# Side-chain changes in a nanobody designed against a stress-response A/B barrel protein

The target is a stress-response A/B barrel domain-containing protein from a Verrucomicrobiota bacterium.

Target sequence: MLAPQMHFSRTRLPIFLIFLALSLTSFNAQAANARSGQVTHVMLSWLKRPGNVDDRNVLMRGLRTLRRVRGVNDVRVGRPLPVDRSSLEQSFDLGVVGIFRDRETLEKFERDPRRRGALDAMLQPLVRRYSGYNFANE

Starting nanobody, numbered sequentially along the chain: EVQLVESGGGLVQPGGSLRLSCAASGGTLSDYYMGWFRQAPGKEREFVAAIVPVRRKTAYADSVKGRFTISADNSKNTAYLQMNSLKPEDTAVYYCAKVGLDDDGDWGQGTLVTVSS

All structures and binding effects here are computed rather than measured, and may be mistaken.

## 1. V99M

With V99M in the binder's CDR3, predicted binding is weaker than for the starting design. V99 rests against A118 in a target helix, whereas the methionine variant cannot be placed reliably. The space may suit a compact side chain better than a long one, so valine stays.

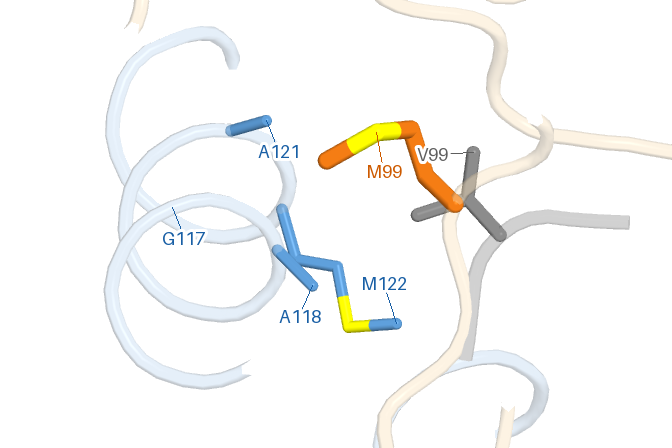
V99M near target G117, A118, A121 and M122, with the old side chain gray, the new one orange and target residues blue. Dashes in these pictures mark polar contacts in a single prediction; a bond that most other predictions lack is treated as absent in the text.

## 2. R55N and D103V

Combining R55N in CDR2 with D103V in CDR3 gives a variant that outperforms the starting design in silico. Binder R55 forms a salt bridge with target D55 but lies near the positive target R49; asparagine hydrogen-bonds to D55 without that repulsion. Binder D103 sits near the negative target D112, while valine packs against target R114 and R115. Relief of either repulsion could explain the gain, and both mutations are carried forward.

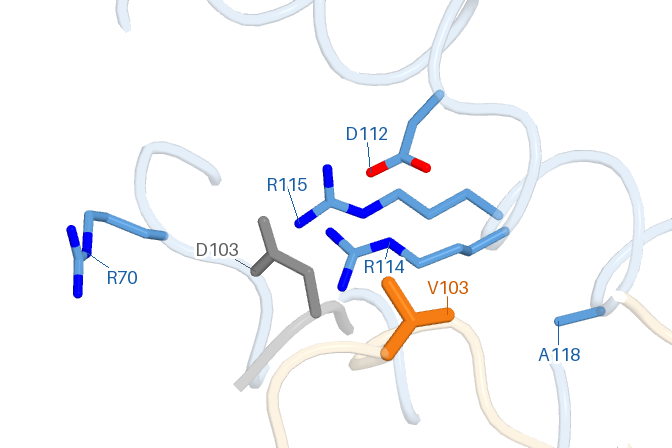
D103V with target R70, D112, R114, R115 and A118.

## 3. K57R

The CDR2 mutation K57R leaves predicted binding about level with the best design so far. Both side chains lie against target P125 and L126. Arginine adds a salt bridge to target D55 and a hydrogen bond to the P125 backbone, but approaches the like-charged R49, and binder Y33 rearranges its contacts. These effects may cancel, and lysine is retained.

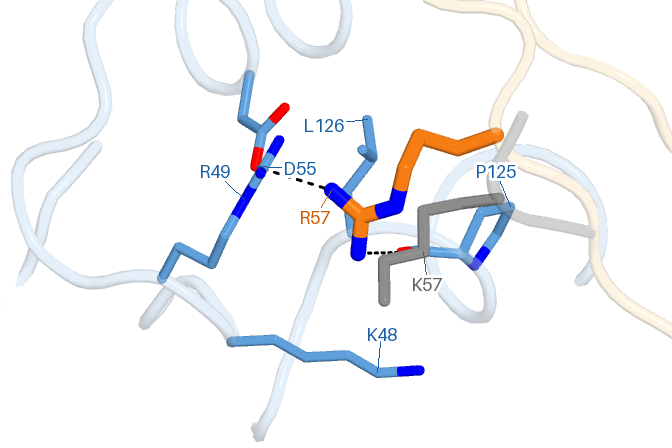
K57R with target K48, R49, D55, P125 and L126.

## 4. N55H

When N55H is introduced, the modelled interaction gets weaker. Histidine gives up the hydrogen bond to target D55 and finds no lasting partner. Binder D31, F47 and V52 also lose contacts, suggesting that the ring disturbs the wider fit. Asparagine stays.

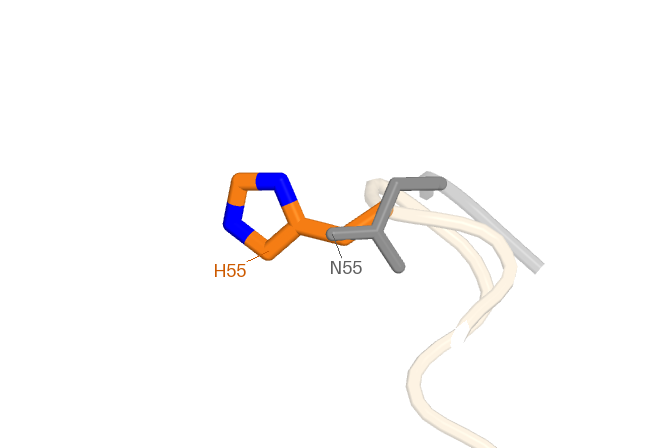
N55H, with the old binder laid onto the new pose and no target residue near enough to draw.

## 5. L101I and V103Q

The CDR3 pair L101I and V103Q underperforms the best design so far by a wide margin in silico. Binder L101 nestles among target L63, L66, F109, L119 and M122, and V103 lies against R114 and R115. The variant has no dependable binding arrangement. Isoleucine's earlier branching may fit the hydrophobic pocket poorly, but the polar glutamine could also be responsible. Neither is kept.

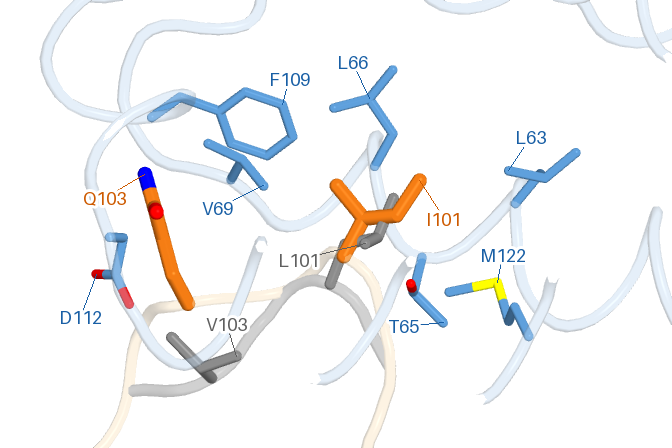
L101I and V103Q with target L63, T65, L66, V69, F109, D112 and M122.

## 6. D102E and V103W

Predicted binding is weaker with D102E and V103W together in CDR3. Glutamate preserves the packing and salt bridge with target R68, and tryptophan adds target A118 to the contacts valine makes. However, binder D104 loses its salt bridge to target R114, and binder K57 nears target R49. The added bulk may shift the binder, though neither mutation can be singled out. Both are dropped.

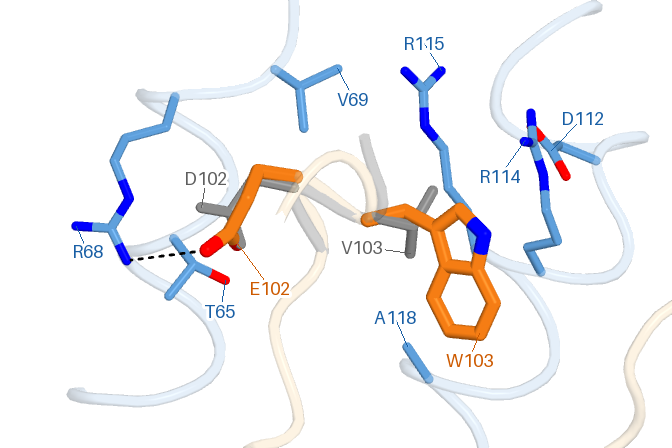
D102E and V103W with target T65, R68, D112, R114, R115 and A118.

## 7. G100L

G100L, also in CDR3, underperforms in silico. Like glycine, leucine only grazes target T65, A118 and M122, and it merely brushes R68 besides. Meanwhile, binder Y33 loses its packing against target L59 and L126 and its hydrogen bond to the M122 backbone. Leucine seems to unsettle other contacts without finding a pocket, and is not adopted.

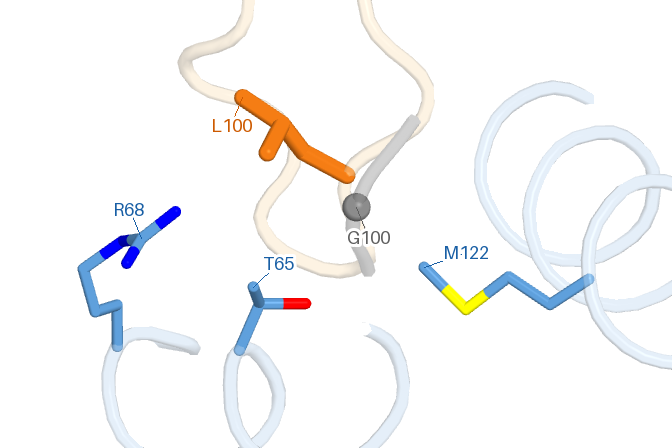
G100L with target T65, R68 and M122.

## 8. D102N

After D102N, the modelled interaction is essentially unchanged. Asparagine still lies against target R68 but cannot form aspartate's salt bridge, which suggests that the charge contributes little here. The best design so far keeps aspartate.

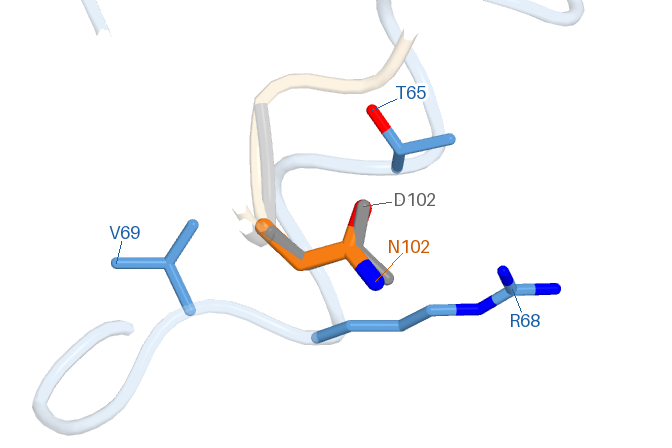
D102N with target T65, R68 and V69.

## 9. D102F

D102F makes predicted binding much weaker. Where aspartate pairs with target R68, phenylalanine leaves the complex without a reliable placement. Since neutral asparagine is tolerated, the ring's size or hydrophobicity is a likelier cause than the lost charge. The mutation is discarded.

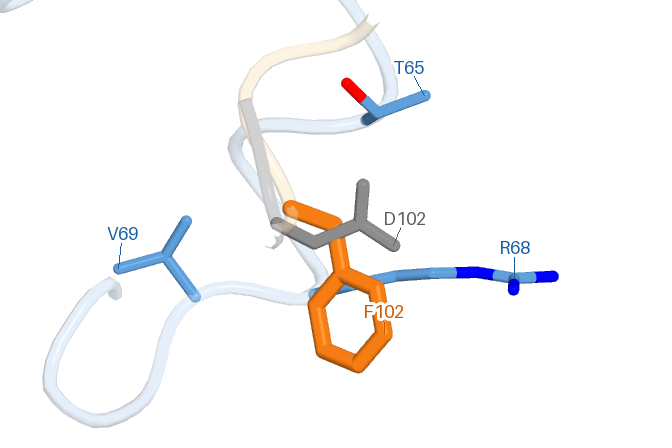
D102F with target T65, R68 and V69.

## 10. A59M

With A59M in CDR2, the modelled interaction gets weaker. Alanine sits against target Q124 and P125; methionine keeps Q124 but trades P125 for D120 and A121. Binder F47, A50 and K57 lose their packing on target G117, A121 and L126, respectively. The longer side chain may prop the surfaces apart, and alanine remains.

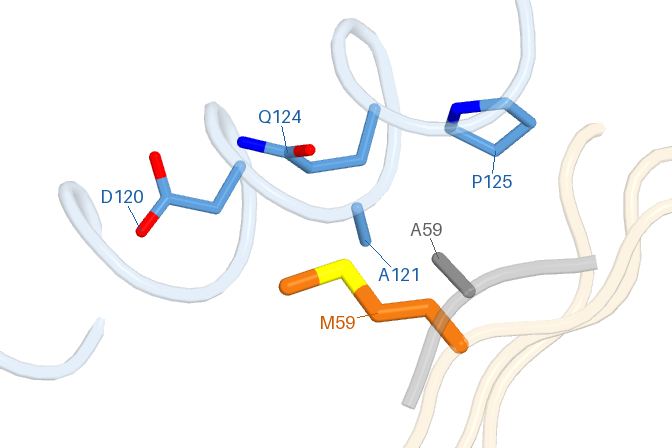
A59M with target D120, A121, Q124 and P125.

## 11. G100S

The G100S variant outperforms the best design so far by a large margin in silico. Serine packs against target T65, which glycine only skims, and binder L101 gains contact with target A118, although binder D102 loses its salt bridge to R68. A small side chain may settle the loop in this setting without leucine's bulk. Serine is carried forward.

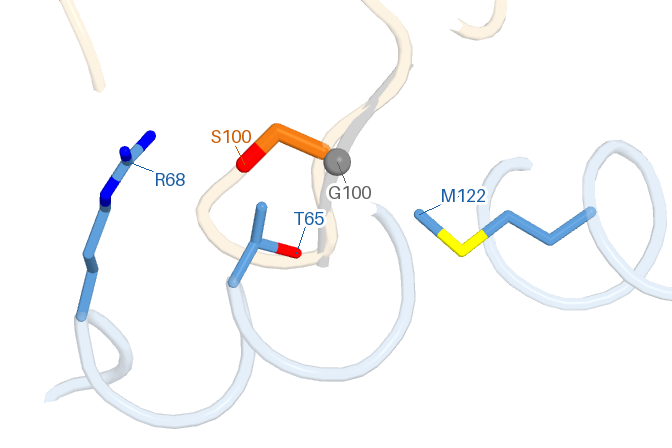
G100S with target T65, R68 and M122.

## 12. N55S

Predicted binding hardly changes with N55S. Serine lacks asparagine's hydrogen bond to target D55 and only brushes that residue and R49. The bond therefore appears dispensable if the side chain is small and neutral. Asparagine is retained.

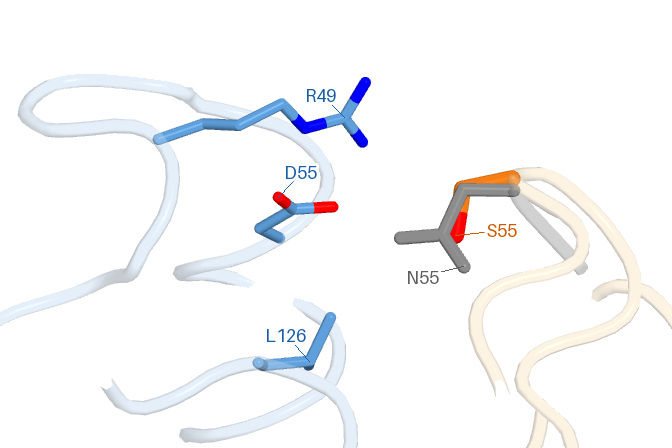
N55S with target R49, D55 and L126.

## 13. Y33I

On making Y33I in CDR1, the modelled interaction gets stronger. Tyrosine contacts target V58, L59, G62, M122 and L126 and hydrogen-bonds to the M122 backbone. Isoleucine keeps only the packing against V58, M122 and L126, and binder V52, K57 and L101 also shed contacts. A compact aliphatic group may suit this hydrophobic patch, but the contacts alone do not explain the gain. I33 joins the best design so far.

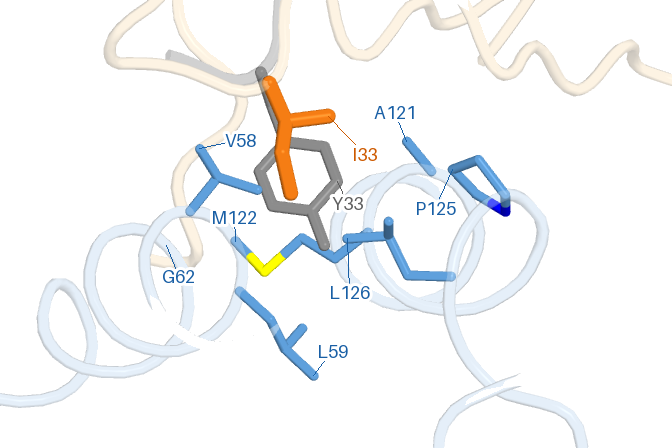
Y33I with target V58, L59, G62, M122 and L126.

## 14. S100G

The reversion S100G, now alongside I33, performs about the same in silico. Close packing on target T65 gives way to glancing contacts, and binder V103 loses target R115, while binder D102 regains its salt bridge to R68. Serine's earlier advantage may thus depend on the residue at binder position 33. Serine stays.

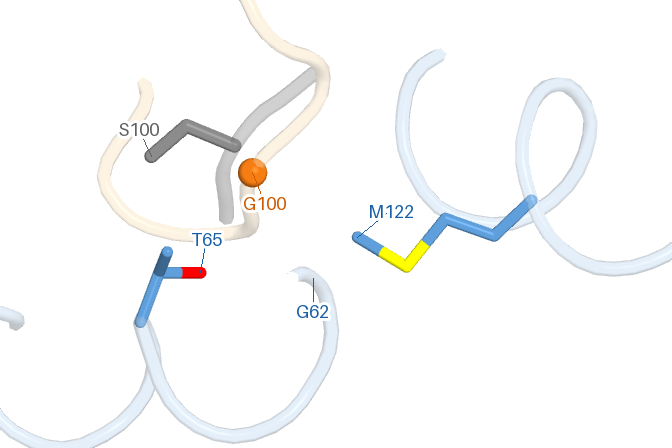
S100G with target G62, T65 and M122.

## 15. V52N

With V52N in CDR2, predicted binding is far weaker. Valine packs against target P125 and L126, whereas asparagine scarcely reaches V58 and L126. Binder E44 also loses its salt bridge to target R114, and binder V54 its contact with target D54. A polar amide probably suits this nonpolar surface poorly, so valine is kept.

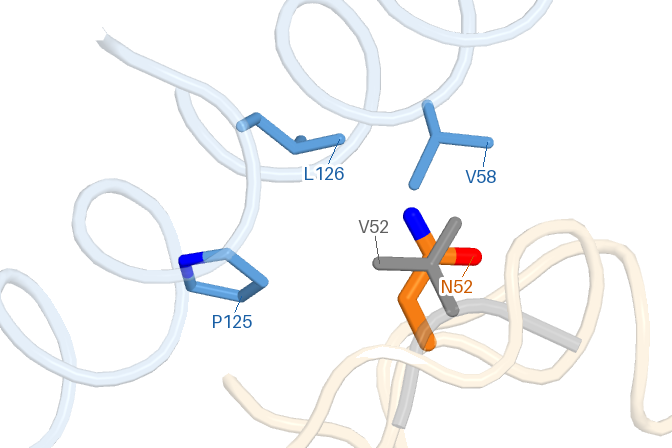
V52N with target V58, P125 and L126.

## 16. N55R and V103G

Under N55R and V103G together, the modelled interaction gets much weaker. Arginine restores both the salt bridge to target D55 and the proximity to positive R49. Glycine gives up valine's packing on target R114 and R115, and binder I33 and E44 lose contacts with L126 and R114, respectively. Renewed repulsion and lost packing may both contribute, and neither mutation is kept.

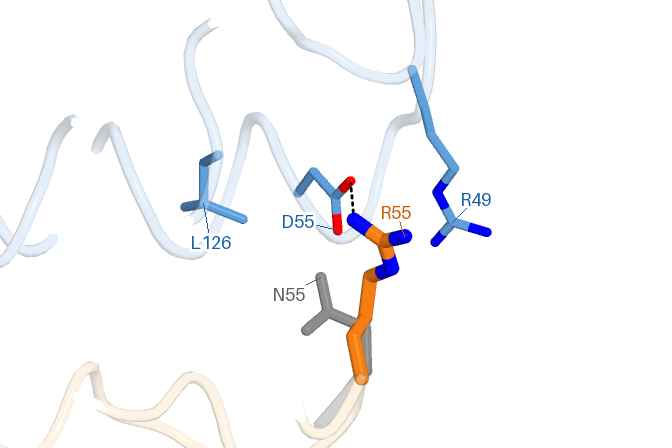
N55R with target R49, D55 and L126.

## What the predictions favor

The best design overall comes from variant 13 and carries Y33I, R55N, G100S and D103V. Its interface is modelled with confidence, and its predicted binding is far stronger than that of the starting design.

Final nanobody: EVQLVESGGGLVQPGGSLRLSCAASGGTLSDYIMGWFRQAPGKEREFVAAIVPVNRKTAYADSVKGRFTISADNSKNTAYLQMNSLKPEDTAVYYCAKVSLDVDGDWGQGTLVTVSS

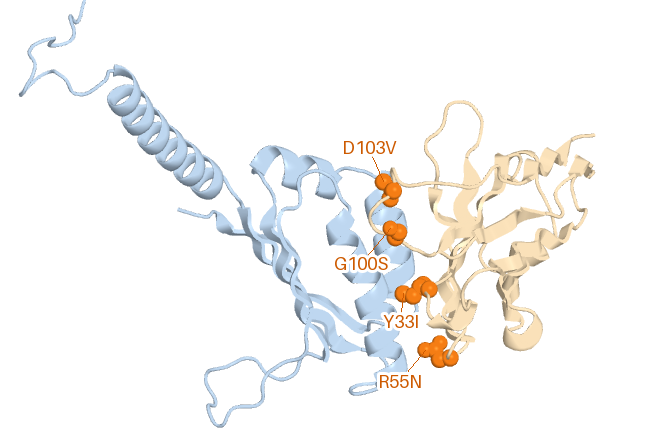
The final complex, with the target pale blue, the binder pale orange and side chains that differ from the start as orange spheres.

The predictions favor compact hydrophobic side chains against the target's helices and the P125–L126 loop. Binder L101 occupies the pocket formed by target L63, L66, F109, L119 and M122, while I33 covers V58, M122 and L126. Valine suits binder position 52 against P125 and L126, and position 99 against A118. It also appears suitable at 103, beside target R114 and R115, although that position is never changed alone.

Elsewhere on the binder, the models prefer small residues: alanine at 59, serine or glycine at 100, asparagine or serine at 55, and aspartate or asparagine at 102. They disfavor added bulk at 59, 99 and 100, rings at 55 and 102, and a polar amide at 52. Like charges near target R49 and D112 are probably best avoided, and salt bridges to target D55 or R68 bring no clear predicted benefit.